# Fitting a nanobody to a bacterial RNA-binding protein

How does a binder cover a surface where greasy methionines, isoleucines and alanines lie beside charged glutamates and exposed backbone? Burying nonpolar groups is generally favorable, but a polar group that loses its water needs a new partner. This is the problem posed by our target, a bacterial RNA-binding protein, or possibly one domain of it.

The target sequence is: MTLHQFELTREFITLDSLLKLLTIAPSGGIAKMMVAAGEVEVNGELELRKTRKLRAGDVVRVQDEEIRISAGA

The starting binder is a nanobody (VHH): QVQLVESGGGMVQPGGSLRLSCAASGFTVGDYLMSWVRRAPGKGPEWVSVIGSKNPYTSYADSVEGRFTISRDNAKNTLYLQMNSLKPEDTALYYCARIPIRRGKLYVYWGQGTQVTVSS

In silico complex, binder last:
């Protein structure tokens, strides 16, 4: 399990944008496919919404990656 | 070392069925996001279907929803695409693809493709 912290620069980031930004997905199209294929959990639950808004405290899991969303310093 | 070999293509009449196979080696298909992609004459690549790794949810392009079924057999390390009610617009070279879902990995692995031709 690889752990990541992601600090928000605004109120939220969408799930597909997060996956692309962290290069977990090589493109936005693949990010959307990953979510639609049930590859991603948010807060322990399967997430199928490609543009799910992620805010501070949210935890995203995909394959061996865990991304913890924080508000920034 | 990663290899994907597609097979099962051929010529069929409209309304016919085909089952495509993708034999994988160098990795376990159940551990990755796997997809069928097709390239029709004069067109760019179009994703057709995807099957998830951990939660093996399936998703399909609107144009094939209800007609195509993606599946896998982990014991044979093989991905399948069952294609029913085939139409001339389904004519394409069909590829099996392993989609990268790990941080810093950007390479999509492709097979050589298998030709599907639907015509009278």
């Amino acid at each position: 399990m690889t752990l990541h912290q992601f600090e928000l620069t605004r109120e939220f980031i969408t799930l597909d944008s997060l996956l692309k930004l962290l290069t977990i997905a090589p493109s936005g199209g693949i990010a959307k496919m990953m979510v639609a294929a049930g590859e991603v959990e948010v807060n322990g639950e399967l997430e199928l919404r490609k543009t799910r808004k992620l805010r501070a405290g949210d935890v995203v899991r995909v394959q061996d990656e865990e991304i913890r969303i924080s508000a920034g310093a | 070392q990663v290899q994907l070999v597609e097979s099962g293509g051929g010529m069929v009449q409209p309304g016919g069925s085909l089952r495509l196979s993708c034999a994988a080696s160098g990795f376990t298909v159940g551990d990755y996001l796997m997809s069928w992609v097709r390239r029709a004459p004069g067109k760019g690549p179009e994703w057709v279907s995807v099957i998830g790794s951990k939660n093996p949810y399936t998703s399909y392009a609107d144009s094939v929803e209800g007609r195509f079924t993606i599946s896998r057999d982990n014991a044979k390390n093989t991905l399948y695409l069952q294609m029913n009610s085939l139409k001339p617009e389904d004519t394409a070279l069909y590829y099996c693809a392993r989609i990268p879902i790990r941080r810093g990995k950007l390479y999509v692995y492709w097979g050589q493709g298998t030709q599907v031709t639907v015509s009278s």

All structures and outcomes here are computed, and none has been checked by experiment. Numbering runs sequentially along each chain, without an antibody scheme. Each round alters the best design so far, the incumbent, in its binding loops, CDR1, CDR2 and CDR3.

## 1. Position 55

In CDR2, N55 rests against target G38 and L46 and hydrogen-bonds to the G38 backbone. Does N to R at position 55 strengthen or weaken the complex?

Neither, by prediction, so the incumbent stays. R55 keeps the L46 contact and forms a salt bridge with target E41, but leaves G38. The gain and loss may cancel.

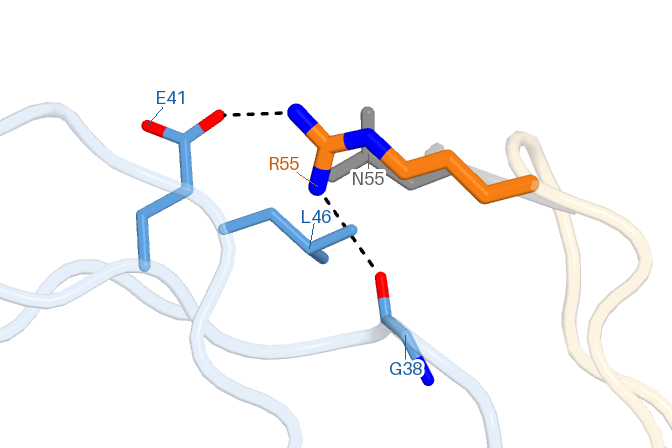
N to R at position 55, with the old side chain gray, the new one orange, and target G38, E41 and L46 blue. These views use one predicted model apiece and draw its polar contacts as dashes; the text counts only contacts that most of the models share.

## 2. Positions 99 and 103

In CDR3, I99 touches target I30, while R103 lies against target H4 and hydrogen-bonds to it. Do I to A at position 99 and R to G at position 103 make a better or a worse binder?

A worse one is predicted, and the pair is dropped. No reliable bound structure emerges, so contacts cannot tell us which change is responsible.

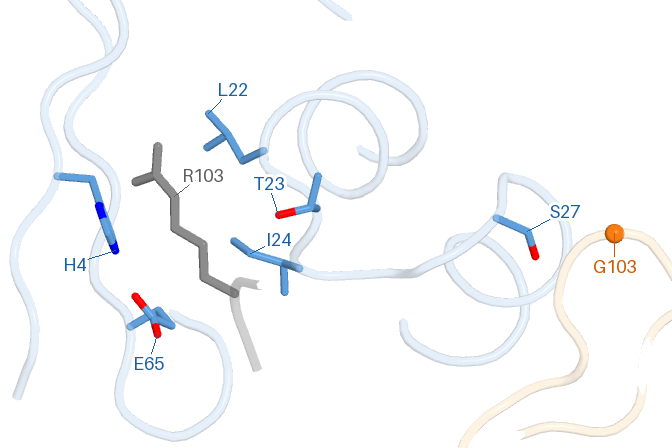
R to G at position 103, overlaid on the earlier pose near target H4, T23 and E65.

## 3. Positions 30 and 55

G30 in CDR1 has no steady partner, and N55 meets target G38 and L46. Is it true that G to Y at position 30, with N to R at position 55, costs some binding?

No, predicted binding is retained, and the incumbent stands. Y30 finds no steady partner either. R55 bridges to target E41, this time keeping the G38 contacts, which suggests that this salt bridge adds little.

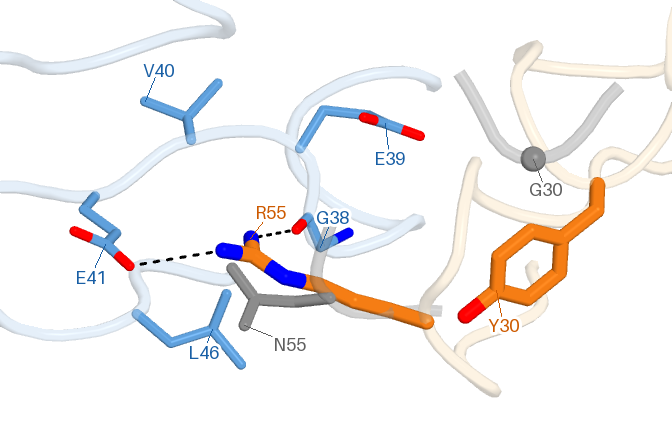
N to R at position 55 and G to Y at position 30, with target G38, E41 and L46.

## 4. Positions 100 and 103

In CDR3, P100 leans on target P26, and R103 engages target H4. How does a variant with P to S at position 100 and R to G at position 103 fare?

It fares far better in the model and becomes the incumbent. S100 only grazes target Q63, but the backbones of binder G103 and I99 now hydrogen-bond to target E65 and Q63, respectively. Binder I101 trades target M34 for I24. Removing a rigid proline and adding a flexible glycine probably lets the loop settle differently, though neither change can take the credit alone.

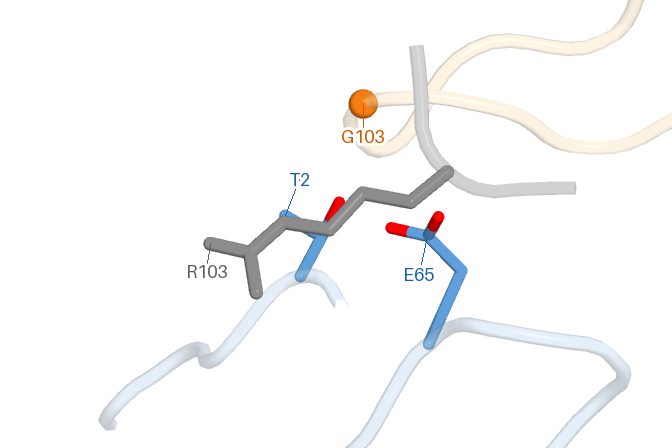
R to G at position 103, with the old binder overlaid on the new pose near target T2 and E65.

## 5. Position 101

The binder's I101 now nestles among target I24, Q63 and E65. Say we change I to Y at position 101: gain, loss or no real difference?

A predicted loss, so isoleucine stays. Y101 keeps the backbone hydrogen bond to target Q63 but no longer packs against that residue. A long, flat ring may fit here less well than a branched aliphatic chain.

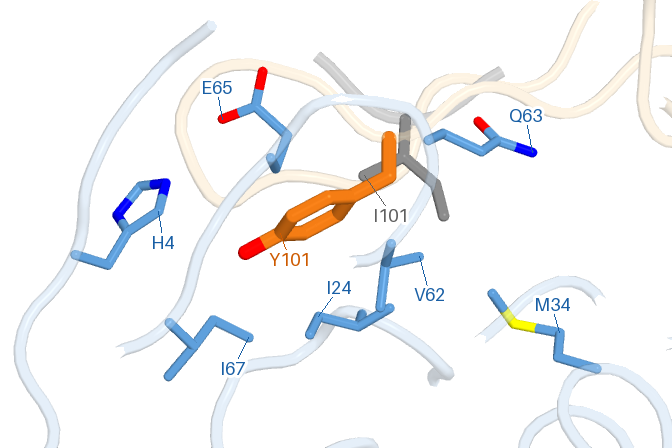
I to Y at position 101, among target I24, Q63 and E65.

## 6. Position 57

In CDR2, Y57 covers target A37, L46 and L48. Does Y to H at position 57 strengthen or weaken the complex?

The model says neither, and the change is set aside. H57 holds the same partners, adds target G38 and makes a backbone-to-backbone hydrogen bond with A37. The smaller ring seems an adequate substitute.

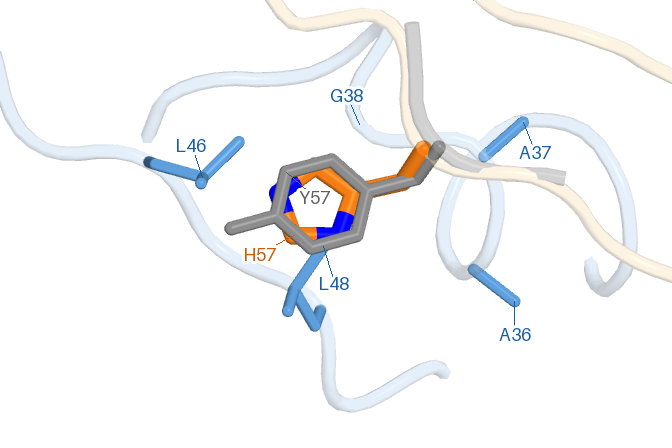
Y to H at position 57, beside target A37, G38, L46 and L48.

## 7. Positions 57 and 99

Binder Y57 still covers target A37, L46 and L48, while binder I99 holds target Q63 through its backbone. Is the binder better or worse with Y to H at position 57 and I to A at position 99?

Better, by prediction, and both changes are carried forward. H57 repeats its contacts from round 6, and A99 scarcely reaches Q63. Since histidine alone was neutral, alanine appears to supply the gain, at least alongside H57. The same alanine belonged to a losing pair in round 2, when I99 still touched target I30, so its value may depend on the loop's arrangement.

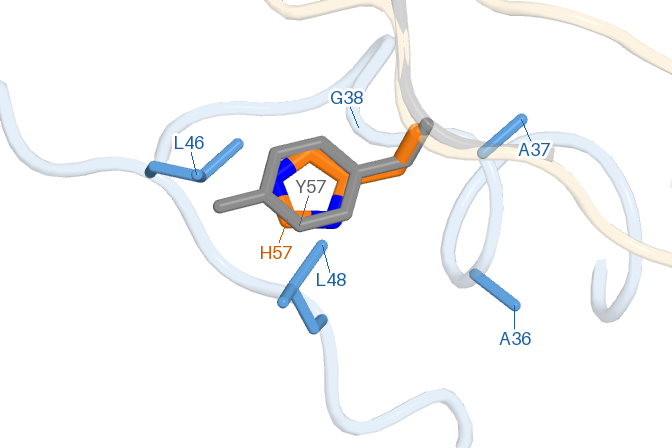
Y to H at position 57, with target A36, A37, G38, L46 and L48.

## 8. Position 59

In CDR2, S59 sits against the target helix at M33, A36 and A37, hydrogen-bonding to the M33 backbone. Would S to L at position 59 cost some binding?

Yes, the predicted loss is large, and serine stays. L59 still touches M33 and A36, but the hydrogen bond is gone, and binder W47 and V50 lose target I30 and A37, respectively. Even beside nonpolar residues, leucine may be bulky enough to wedge the surfaces apart.

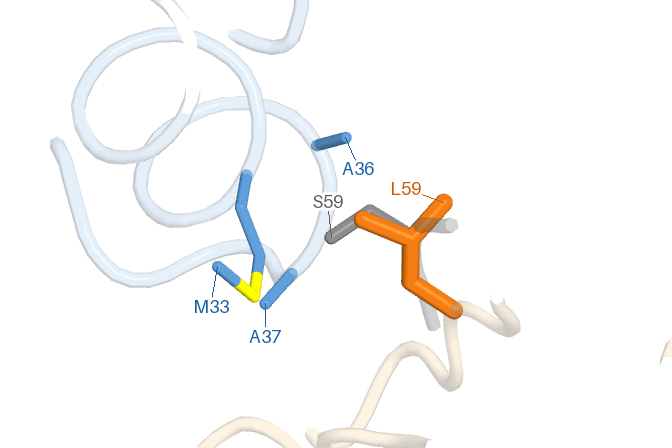
S to L at position 59, against target M33, A36 and A37.

## 9. Position 99

The binder's A99 only brushes target Q63. How does A to K at position 99 fare against the incumbent?

Far worse in the prediction, which yields no dependable pose, and the change is discarded. Without contacts to inspect, we can only suspect that a long, charged chain lacks room here.

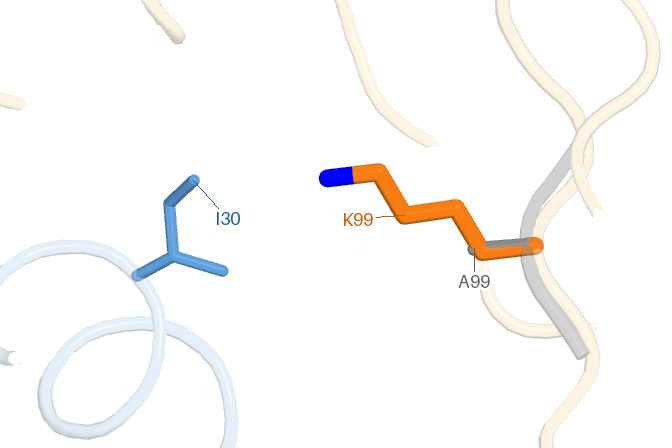
A to K at position 99, overlaid on the earlier pose near target I30.

## 10. Positions 99 and 102

In CDR3, A99 and R102 make glancing contact with target Q63 and E65, respectively. Suppose we change A to R at position 99 and R to N at position 102: gain, loss or neither?

A large computed loss, with no trustworthy complex, so neither is kept. This echoes lysine at position 99, although N102 may share the blame.

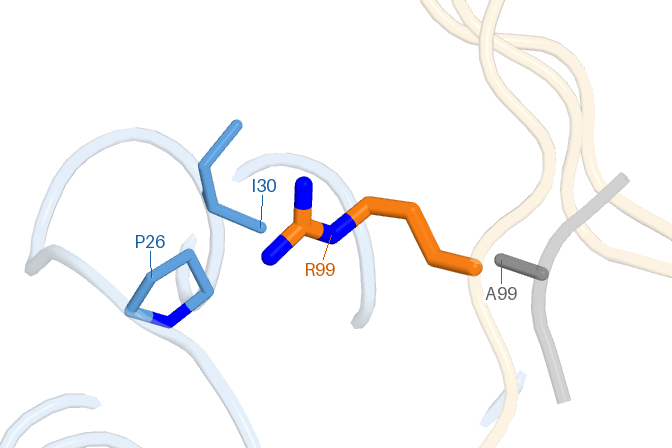
A to R at position 99, near target P26 and I30.

## 11. Positions 53 and 59

In CDR2, S53 hydrogen-bonds to target E39 through both backbone and side chain, and S59 bonds to target M33. Do S to K at position 53 and S to F at position 59 strengthen or weaken the complex?

They are predicted to weaken it greatly and are dropped. The model cannot place this binder with confidence. Exchanging two small hydroxyl-bearing residues for large ones plausibly spoils a close fit.

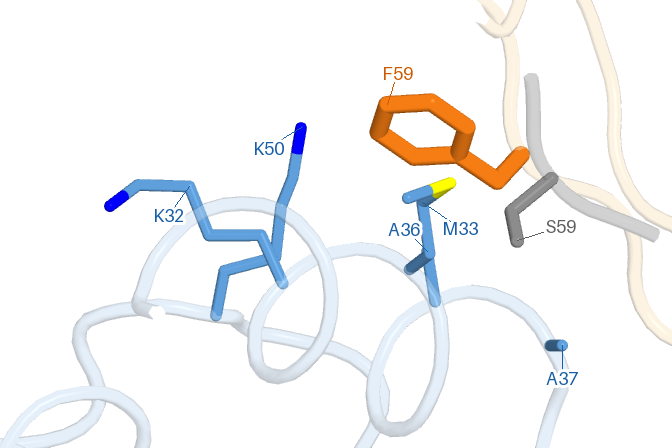
S to F at position 59, near target M33, A36 and A37.

## 12. Position 106

In CDR3, L106 touches target P26. Does L to F at position 106 give a better or a worse binder?

A better one, according to the model, and it becomes the incumbent. F106 spans target I24, P26 and I30. The broader ring probably covers this nonpolar patch more fully, outweighing the contacts that binder W47 and I101 lose with target M33 and V62.

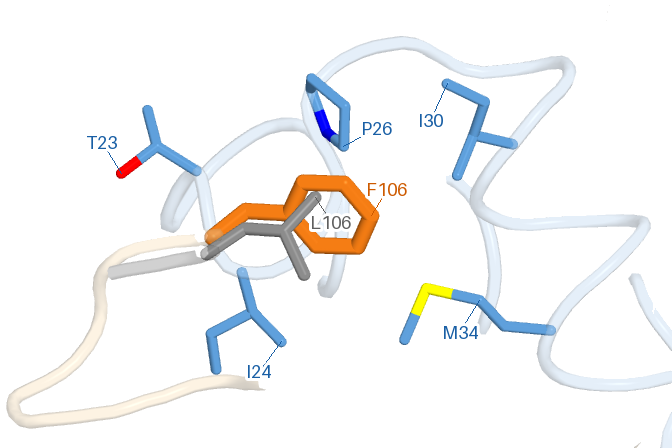
L to F at position 106, beside target I24, P26 and I30.

## 13. Positions 33 and 55

L33 in CDR1 lies against target E39, and binder N55 against target G38 and L46. Is it true that L to Y at position 33, with N to T at position 55, costs binding?

Yes, predicted binding falls sharply, and the incumbent holds. Y33 adds target M34, but T55 hardly reaches the target, and binder G52 and H57 lose their backbone hydrogen bonds to target A37. Either change might have unseated CDR2.

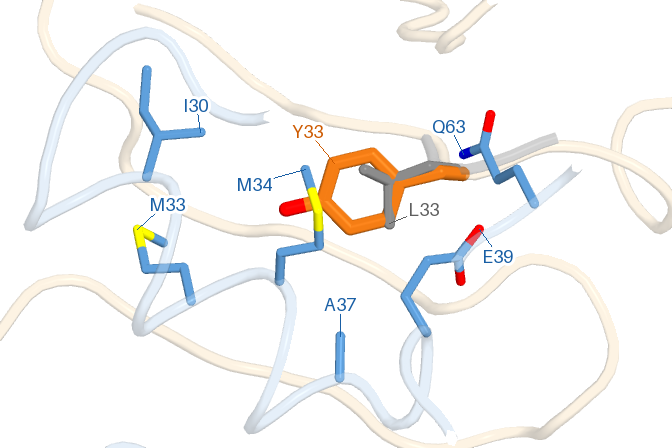
L to Y at position 33, near target M34, A37 and E39.

## 14. Positions 57 and 105

Binder H57 bonds to target A37 and touches G38, L46 and L48, while K105 in CDR3 skims target T23. How does the design fare with H to W at position 57 and K to H at position 105?

Far worse, as modelled, so both are discarded. No credible pose is available to explain why. Tryptophan may be too wide for a place that accepts tyrosine and histidine, but its effect is not isolated.

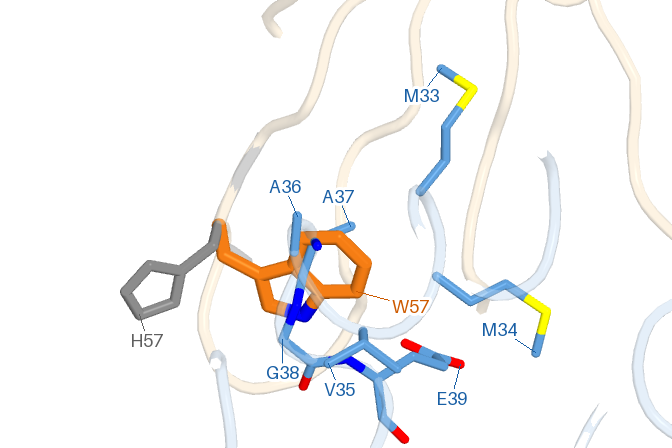
H to W at position 57, overlaid on the earlier pose near target A36, A37 and G38.

## 15. Positions 53 and 59

Binder S53 and S59 offer their hydroxyls to target E39 and the M33 backbone. Say we change S to N at position 53 and S to L at position 59: gain, loss or little difference?

A heavy predicted loss, and both serines stay. The side-chain hydrogen bonds disappear, as does the backbone bond from binder G52 to target A37. Leucine alone was very costly in round 8, so the contribution of N53 is uncertain.

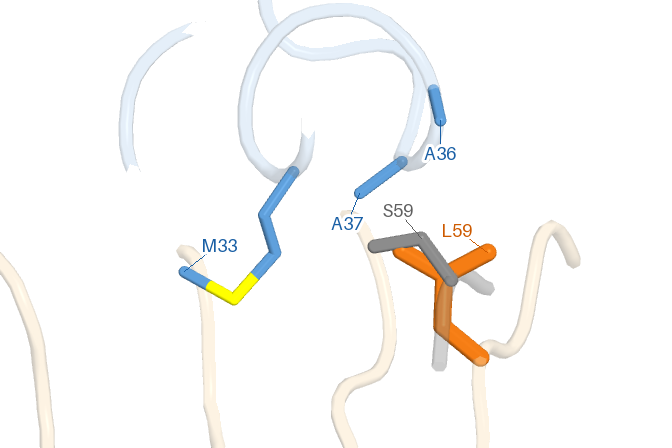
S to L at position 59, beside target M33, A36 and A37.

## 16. Positions 53 and 58

In CDR2, S53 bonds to target E39, while T58 lightly touches target A36 and A37. Do S to K at position 53 and T to W at position 58 strengthen or weaken the complex?

They weaken the modelled complex severely and are not kept. K53 holds E39 only through its backbone, and W58 remains peripheral. Binder G52 loses its bond to target A37, and binder N55 leaves target G38 and L46, suggesting that CDR2 has shifted.

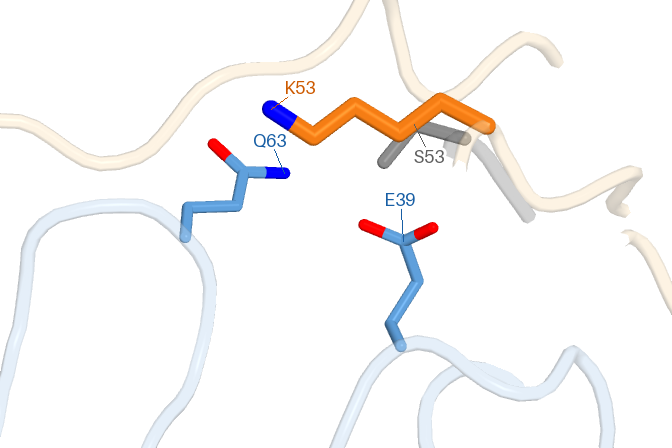
S to K at position 53, with target E39 and Q63.

## 17. Positions 33 and 101

Binder L33 meets target E39, and binder I101 meets target I24, Q63 and E65. Do L to T at position 33 and I to T at position 101 make a better or a worse binder?

A far worse one is predicted, leaving the incumbent in place. T33 hydrogen-bonds to target E39 and T101 to the target I24 backbone, yet binder S53 loses its side-chain bond to E39, G52 its bond to target A37, and F106 its contact with I24. The new hydrogen bonds apparently fail to repay what is disturbed.

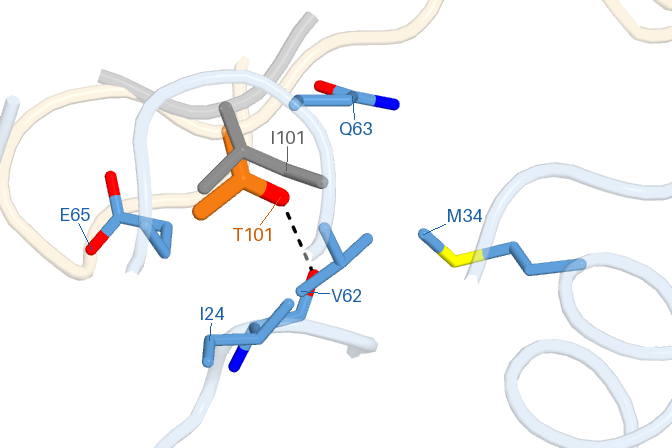
I to T at position 101, among target I24, Q63 and E65.

## What this target wants

The best design comes from round 12 and is predicted to bind far better than the start. It carries Y to H at position 57, I to A at position 99, P to S at position 100, R to G at position 103 and L to F at position 106.

Its sequence is: QVQLVESGGGMVQPGGSLRLSCAASGFTVGDYLMSWVRRAPGKGPEWVSVIGSKNPHTSYADSVEGRFTISRDNAKNTLYLQMNSLKPEDTALYYCARASIRGGKFYVYWGQGTQVTVSS

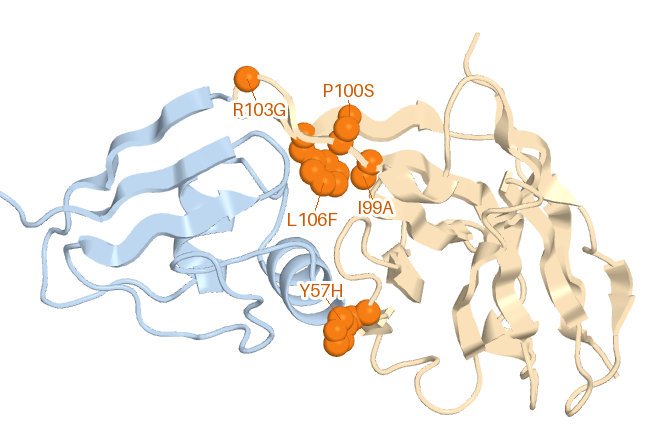
The final complex, with the target pale blue, the binder pale orange and the side chains that differ from the start as orange spheres.

In CDR2, the predictions favor a close fit built on small residues. Binder S53 bonds to target E39, S59 to the target M33 backbone, and the backbones of G52 and H57 to target A37. A single ring suits position 57. Binder K54 pairs with target E41, and another positive charge at position 55 brings no clear benefit.

In CDR3, they favor small residues at positions 99, 100 and 103, with the loop's backbone bonding to target Q63 and E65. Nonpolar side chains supply the packing: isoleucine at position 101 beside target I24, and phenylalanine at position 106 across target I24, P26 and I30.

The predictions argue against bulk at position 59, long positive side chains at position 99 and tyrosine at position 101. Replacing binder L33 or S53 also looks risky, although that evidence comes only from paired changes. Judge any new contact by what it displaces, especially the backbone pairing with target A37.